# Nanobody design against a predicted transcriptional regulator from Streptomyces

Target: MRPLGELEAEIMNRLWTWGRPATARDVLVDLGRTRSIAYSTVKTVAEILHRKGLLRREKQGRAWLYEPTCTRQQYTASLMQDALGDNPDPAGALLSFVERMSADEVEALRSALRAAKRRSGT

Starting nanobody (both chains are numbered sequentially): QVQLQESGGGLVQAGGSLRLSCAASGRTIRNYAMGWFRQAPGKEREFVAAVNQFSDETYYADSVKGRFTISRDNAKNTVFLQMNSLKPEDTAVYYCAGSRFVGDLKSPENVDYWGKGTQVTVSS

Predicted starting complex, target first:
């Protein structure tokens, strides 16, 4: 699985945080507070994210409005499952992962497992 | 990794229907864009249909729009292609395909995982 590039991640994180459709211009204005970047670069990377299926788009006048197709949590879960699926010993990987958790993180995991069990009906 | 196995191909008369299945093993398909390609004799492998893993958005080649429907059942780890109103020009080997991003399913060179193929033959 290919990870997101730096600018791809910066665009996705802003759109996830804003929680509303936005243009490449909106992203450029926010990115421009901390770095020099061309509009054409932002537009190109937004189009790449759309081609990847991570953004949907709708025409608004002469510009595209972009919006994520998934939540940050859904995307993060997909990365976790990919990393686990590449390991020949997933049970060992999960054990090692849990052994490095804080008590609060362990409780969050227990709560998530209970919620997932109720949804599966088992 | 992911292994893909197609089934449901065969011989059918023009105007008929077939439903292809693609069973995946090794990993859940929930994390993959899934799709179908086809290859007629002497032709290059061409895109037929795809479905995004992050949304329900589907994509079709113009030659099959309105006749073919792609779907996925993540619980059964299976992708389907319902083919209606079949024509002799639909005759090909049909391949299940998977990639991390649906954009990769627009060209065969960007596909991450291929099935073994199933023959579909449409007679006049």
């Amino acid at each position: 699985m290919r990870p997101l590039g730096e600018l791809e991640a910066e665009i996705m994180n802003r759109l996830w945080t804003w929680g509303r459709p936005a243009t490449a211009r909106d992203v450029l204005v926010d990115l421009g507070r901390t770095r020099s970047i061309a509009y054409s670069t932002v537009k190109t990377v937004a189009e790449i994210l759309h081609r990847k299926g991570l953004l949907r788009r709708e025409k608004q006048g002469r510009a595209w409005l972009y919006e994520p197709t998934c939540t940050r949590q859904q995307y993060t879960a997909s990365l976790m499952q990919d990393a686990l699926g590449d390991n020949p010993d997933p049970a060992g990987a999960l054990l090692s992962f849990v052994e490095r958790m804080s008590a609060d993180e362990v409780e969050a995991l227990r709560s998530a497992l209970r919620a997932a069990k109720r949804r599966s009906g088992t | 990794q992911v292994q893909l196995q197609e089934s449901g191909g065969g011989l059918v008369q023009a105007g008929g229907s077939l439903r292809l299945s693609c069973a995946a093993s090794g990993r859940t398909i929930r994390n993959y864009a899934m799709g179908w390609f086809r290859q007629a004799p002497g032709k290059e492998r061409e895109f037929v249909a795809a479905v995004n893993q992050f949304s329900d958005e589907t994509y079709y080649a113009d030659s099959v729009k309105g006749r073919f429907t792609i779907s996925r059942d993540n619980a059964k780890n299976t992708v389907f292609l319902q083919m209606n109103s079949l024509k002799p020009e639909d005759t090909a080997v049909y391949y299940c395909a998977g990639s991390r991003f649906v954009g990769d399913l627009k060209s065969p060179e960007n596909v991450d995982y291929w099935g073994k193929g199933t023959q579909v033959t449409v007679s006049s």

All structures and binding effects here are computed by a model, not measured.

## Candidate 1: V102E

Per the model, V102E lowers binding relative to the starting design, the current lead. Val102 in CDR3 forms a backbone-to-backbone hydrogen bond with target Lys52, whereas the variant has no reliable pose. Glutamate could in principle keep that bond, so the contacts leave the loss unexplained.

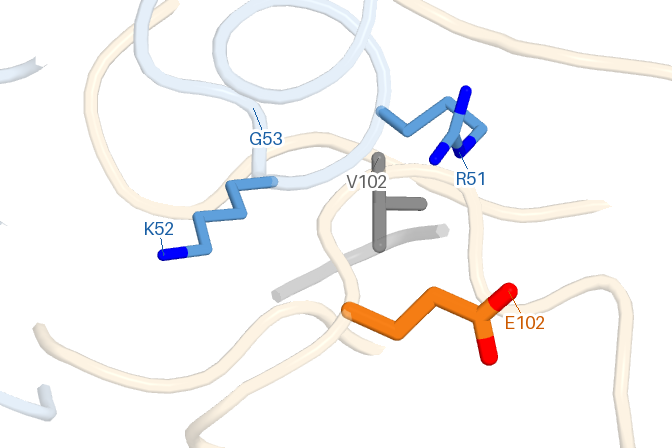
V102E beside target Arg51, Lys52 and Gly53, with the old side chain gray, the new one orange and the target blue. In every panel, a dashed line is a polar contact in that particular model; a bond that most other predictions lack is treated as absent in the text.

## Candidate 2: R27W and E57F

Predicted binding by the R27W/E57F variant trails the current lead by far. Arg27 in CDR1 forms salt bridges with target Asp82 and Asp86, and Glu57 in CDR2 forms one with target Arg56. Uncharged aromatics can replace neither, and the model cannot place the variant confidently. Either mutation could be responsible.

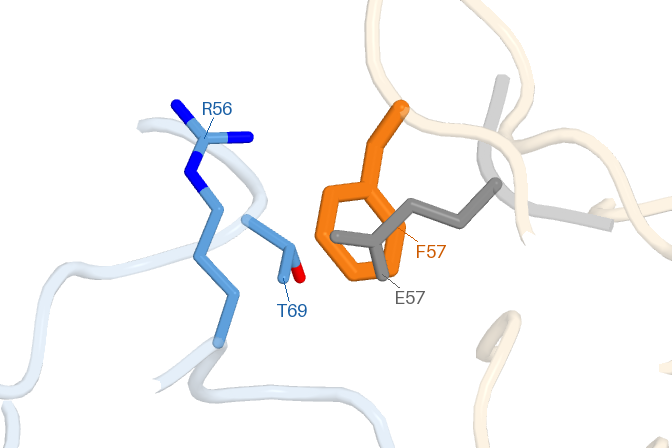
E57F with target Arg56 and Thr69.

## Candidate 3: S55A

The binder bearing S55A is expected to hold the target much less well than the current lead. Ser55 in CDR2 only grazes target Arg56 and Thr69, yet removing its hydroxyl leaves the pose uncertain. Such light contacts do not account for the drop.

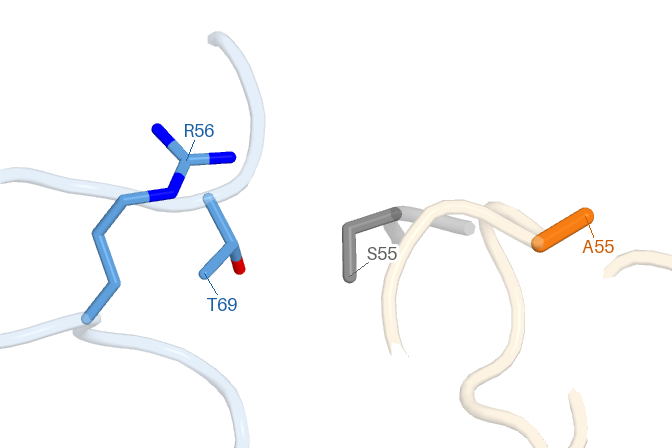
S55A laid onto the earlier pose, with target Arg56 and Thr69.

## Candidate 4: F54K

After F54K, modelled binding falls far below the current lead. Phe54 in CDR2 rests against target Leu54, Thr69, Cys70, Tyr75 and Ser78. No dependable pose emerges with lysine, probably because a flexible, charged chain suits this largely nonpolar patch poorly.

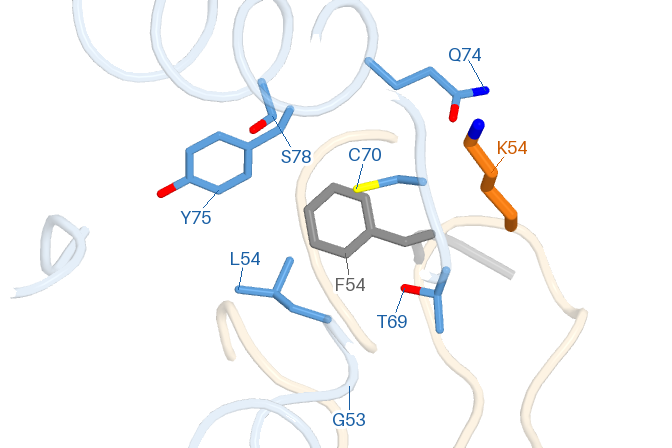
F54K laid onto the earlier pose, with target Leu54, Thr69, Cys70, Tyr75 and Ser78.

## Candidate 5: F101G

The F101G variant trails the current lead in predicted binding. Phe101 in CDR3 lies against target Lys52 and Leu54. Glycine removes that packing surface and may loosen the loop, and the model finds no clear placement.

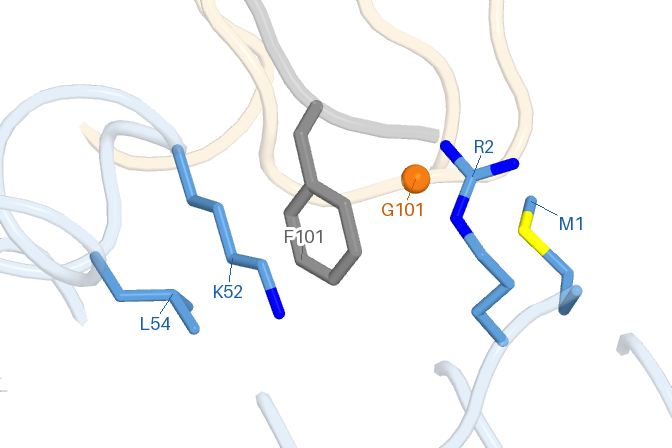
F101G laid onto the earlier pose, with target Lys52 and Leu54.

## Candidate 6: R100I and G103D

The binder bearing R100I and G103D is predicted to grip better than the current lead, and replaces it. In CDR3, Arg100 touches target Met1 and hydrogen-bonds to Ser78, while Ile100 packs against target Asp82. Asp103 leans on target Arg51, where Gly103 makes a backbone hydrogen bond.

Binder Ser99 and Phe101 now reach target Arg2, and binder Tyr32 meets Asp82, though the Glu57 salt bridge goes. A more negative loop may suit the basic target residues nearby, but neither mutation is tested alone.

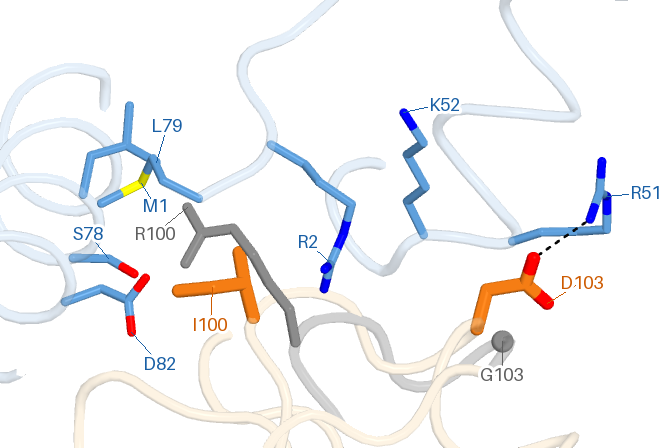
R100I and G103D with target Met1, Arg51, Ser78 and Asp82.

## Candidate 7: F101L

Per the model, F101L sends binding well below the current lead. Phe101 now sits among target Arg2, Leu4, Lys52 and Leu54, and leucine yields no trustworthy pose. Hydrophobicity alone seems insufficient here, and a flat ring may be needed.

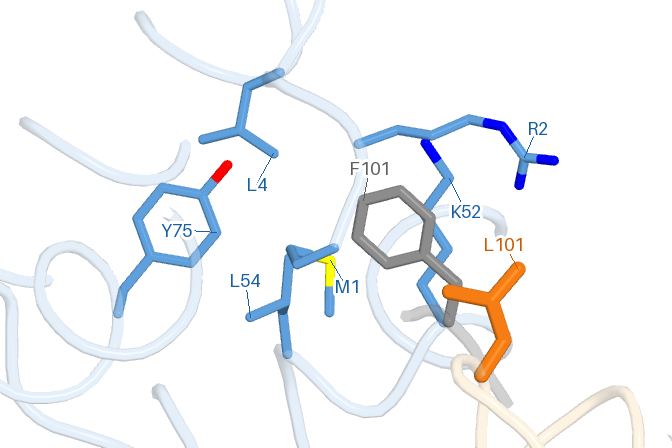
F101L with target Arg2, Leu4, Lys52 and Leu54.

## Candidate 8: F101Y and D112R

Predicted binding by the F101Y/D112R variant surpasses the current lead, so both mutations carry forward. Tyr101 keeps the ring against target Arg2, Lys52 and Leu54, and adds hydrogen bonds to target Tyr75 and the Arg2 backbone.

In CDR3, Asp112 pairs with target Arg2, whereas Arg112 forms salt bridges with target Asp82 and Asp86. Binder Ser99 loses its bond to Arg2. Both new side chains find complementary partners, so the credit cannot be divided.

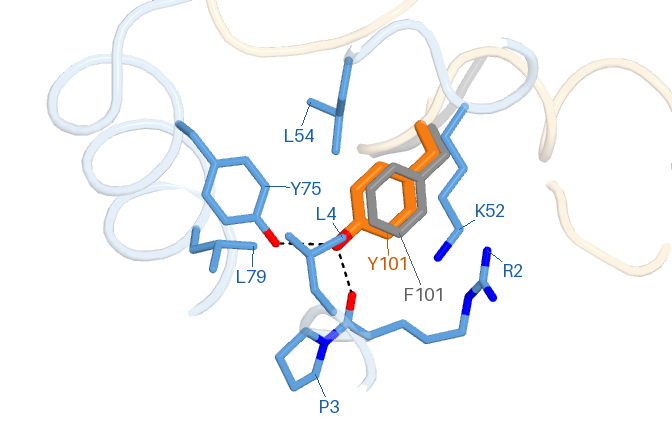
F101Y with target Arg2, Lys52, Leu54 and Tyr75.

## Candidate 9: N52D and Y101H

The binder bearing N52D and Y101H is expected to attach far more weakly than the current lead, and its pose is unresolved. Asn52 in CDR2 hydrogen-bonds to the backbone of target Gly53, and aspartate lacks its amide donor. Histidine is shorter than Tyr101 and may miss its hydrogen-bond partners. Either change could matter.

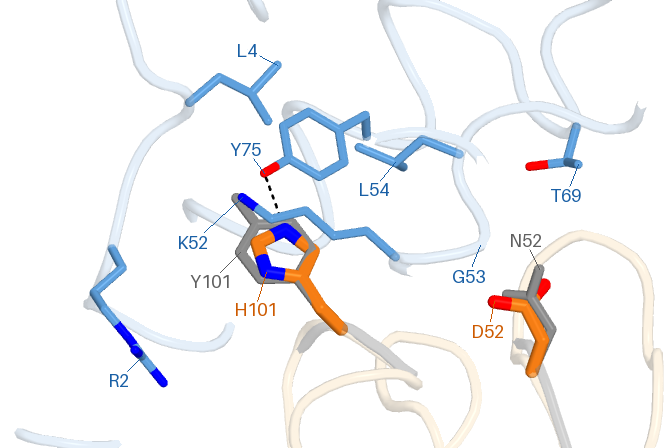
Y101H and N52D with target Arg2, Gly53 and Tyr75.

## Candidate 10: F54L

With F54L, computed binding moves down from the current lead. Phe54 contacts target Leu54, Thr69, Cys70 and Gln74. Leucine keeps only Cys70 and picks up Met1 and Ser78 as the pose shifts.

Binder Arg27 and Glu57 regain salt bridges, but Tyr32 and Ile100 lose contacts with target Asp82, and Tyr101 stops packing against target Arg2. The ring at position 54 appears to help seat the whole nanobody.

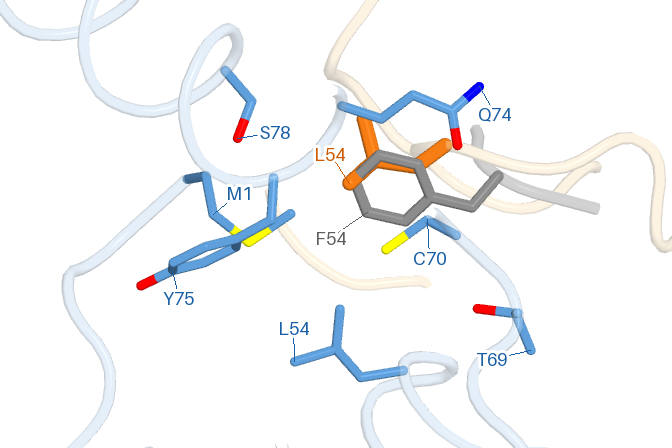
F54L with target Met1, Leu54, Thr69, Cys70 and Ser78.

## Candidate 11: N52E, D103G and R112D

The N52E/D103G/R112D variant falls far short of the current lead in predicted binding, with no credible pose. It removes the Asn52 amide that meets target Gly53 and the Asp103 side chain beside target Arg51 and Lys52. It also swaps Arg112 for an acid, which cannot pair with target Asp82 and Asp86. The three effects cannot be separated.

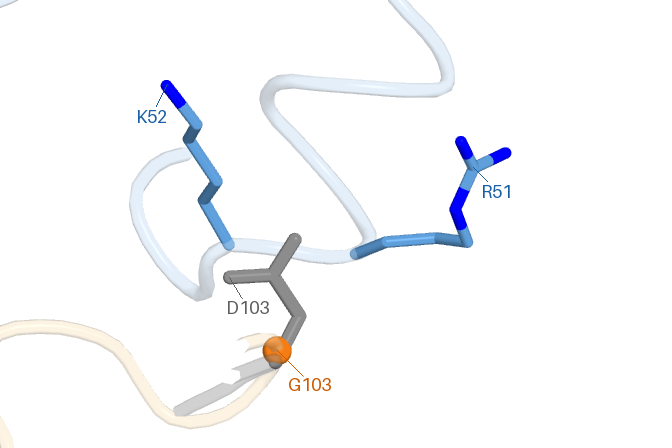
D103G laid onto the earlier pose, with target Arg51 and Lys52.

## Candidate 12: K106Y

The binder bearing K106Y is predicted to stick better than the current lead, and takes its place. Lys106 in CDR3 has no stable contact, while Tyr106 just brushes target Arg51, and binder Val102 gains packing against target Gly53. Removing a positive charge near Arg51 may help, though the contacts explain little.

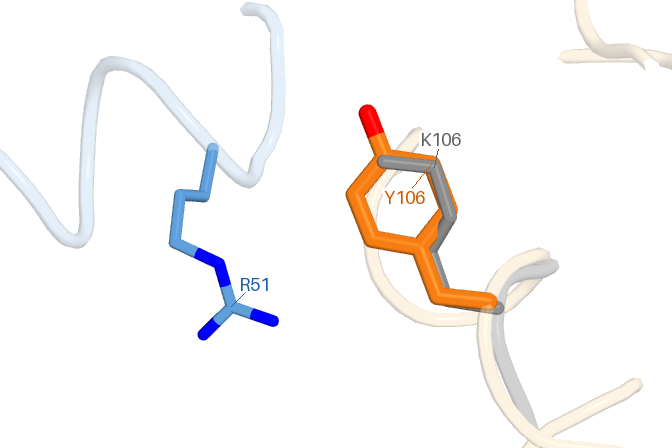
K106Y with target Arg51.

## Candidate 13: Y32H and Y101D

Per the model, Y32H with Y101D lowers binding relative to the current lead. Tyr32 in CDR1 hydrogen-bonds to target Asp82, but His32 has no lasting contact. Asp101 touches target Met1 and pairs with Arg2, giving up the tyrosine's broad packing and hydrogen bonds. Binder Arg112 also loses target Asp82. The new salt bridge seems not to offset these combined losses.

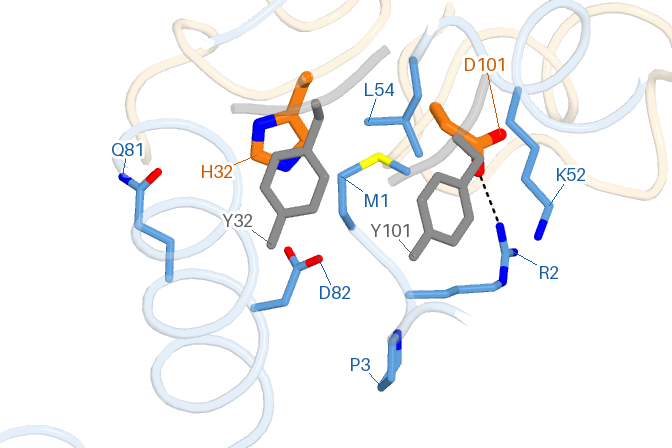
Y101D and Y32H with target Met1, Arg2 and Asp82.

## Candidate 14: I29V, Y32L and Q53G

Modelled binding by the I29V/Y32L/Q53G variant exceeds that of the current lead, and all three mutations are kept. Binder positions 29 (CDR1) and 53 (CDR2) make no persistent contact before or after, and Leu32 gives up the tyrosine's bond to target Asp82.

Elsewhere, binder Val2 meets target Gly85 and binder Arg27 hydrogen-bonds to target Ser78, while binder Asn31 and Phe54 shed some packing. Smaller side chains may let the loops settle differently, but no single mutation can be credited.

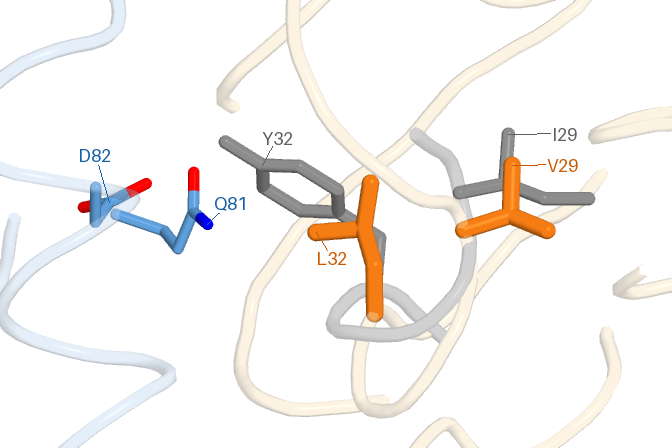
Y32L and I29V with target Gln81 and Asp82.

## Candidate 15: Y101K

The binder bearing Y101K is expected to bind far worse than the current lead. Lys101 abandons the tyrosine's site among target Arg2, Leu4, Lys52, Leu54 and Tyr75, instead touching Met1 and pairing with Asp82. The pose shifts, and binder Val2 and Arg27 lose their recent gains. A positive charge probably fits poorly between the site's two basic residues.

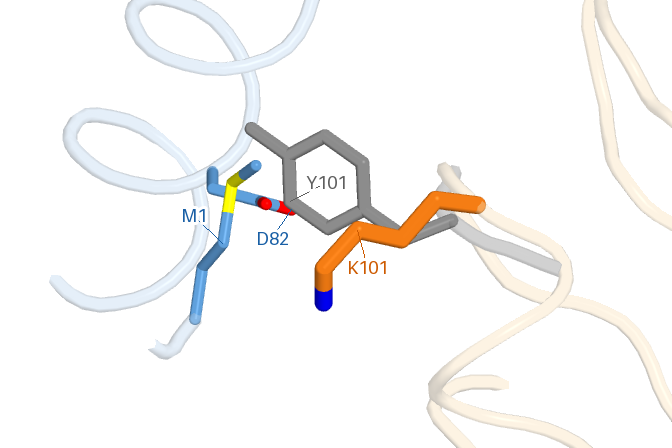
Y101K with target Met1 and Asp82, the old binder laid onto the new pose.

## Candidate 16: Y101Q and Y113F

After Y101Q and Y113F, predicted binding drops steeply from the current lead. Gln101 reaches only target Met1. Tyr113 in CDR3 hydrogen-bonds to target Asp82 and touches Gly85, while Phe113, lacking the hydroxyl, does neither. The pose moves, again costing the new Val2 and Arg27 contacts. Losing either tyrosine could contribute.

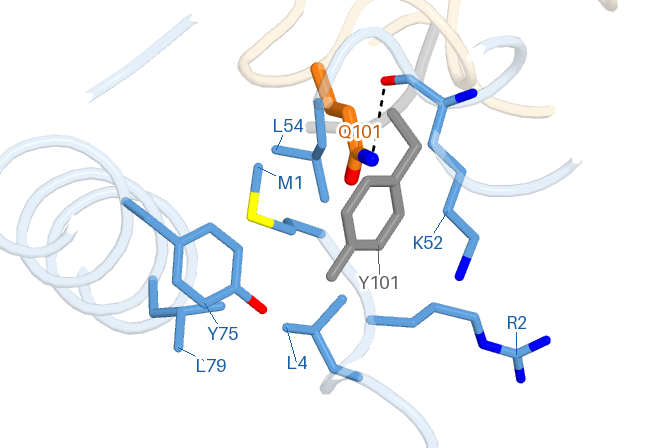
Y101Q with target Met1, Arg2, Lys52, Leu54 and Tyr75.

## Candidate 17: N52T and Y101W

The N52T/Y101W variant lags far behind the current lead in computed binding, and its placement is uncertain. Threonine may be too short to reach target Gly53 as Asn52 does. Tryptophan is bulkier than Tyr101 and lacks its hydroxyl, but this pair does not test it alone.

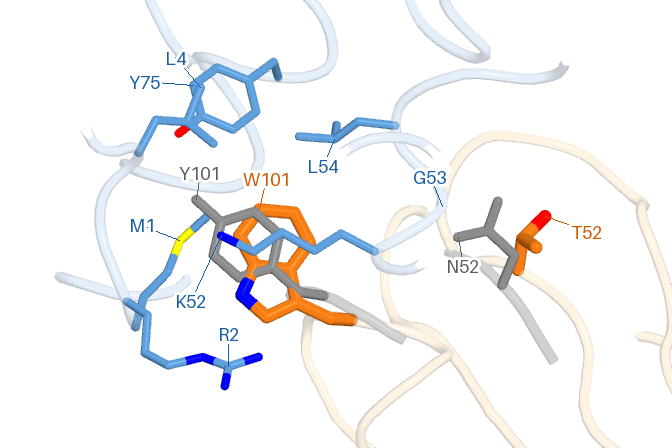
Y101W and N52T with target Arg2, Gly53 and Tyr75.

## The final design and what the target favors

Candidate 14 is the overall best, with a confidently modelled interface and far better predicted binding than the start. It carries I29V, Y32L, Q53G, R100I, F101Y, G103D, K106Y and D112R.

Final sequence: QVQLQESGGGLVQAGGSLRLSCAASGRTVRNLAMGWFRQAPGKEREFVAAVNGFSDETYYADSVKGRFTISRDNAKNTVFLQMNSLKPEDTAVYYCAGSIYVDDLYSPENVRYWGKGTQVTVSS

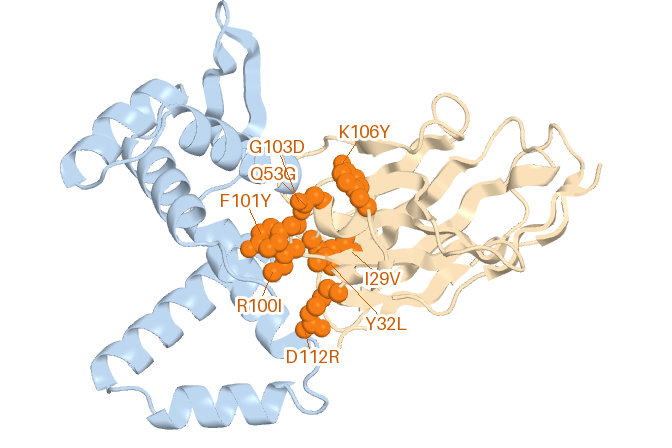
The final complex, with the target pale blue, the binder pale orange and side chains that differ from the start as orange spheres.

The predictions favor two aromatic anchors on the binder. Phe54 covers the target patch around Leu54, Cys70 and Tyr75. Tyr101 packs among target Arg2, Leu4, Lys52 and Leu54 while hydrogen-bonding to Tyr75 and the Arg2 backbone.

Around these anchors, the favored design matches charge locally. Binder Arg27, Arg112 and the Tyr113 hydroxyl engage target Asp82, with Arg112 also reaching Asp86 and Ile100 packing alongside. Binder Asp104 pairs with target Arg2, while Asp103 and an uncharged Tyr106 sit by target Arg51. Binder Asn52 and Val102 secure the backbone of target Gly53 and Lys52.

The predictions argue against aliphatic or charged replacements for either anchor, glutamate at binder position 102 and alanine at 55. Keeping Asn52 also looks prudent, although it is only ever changed alongside other mutations.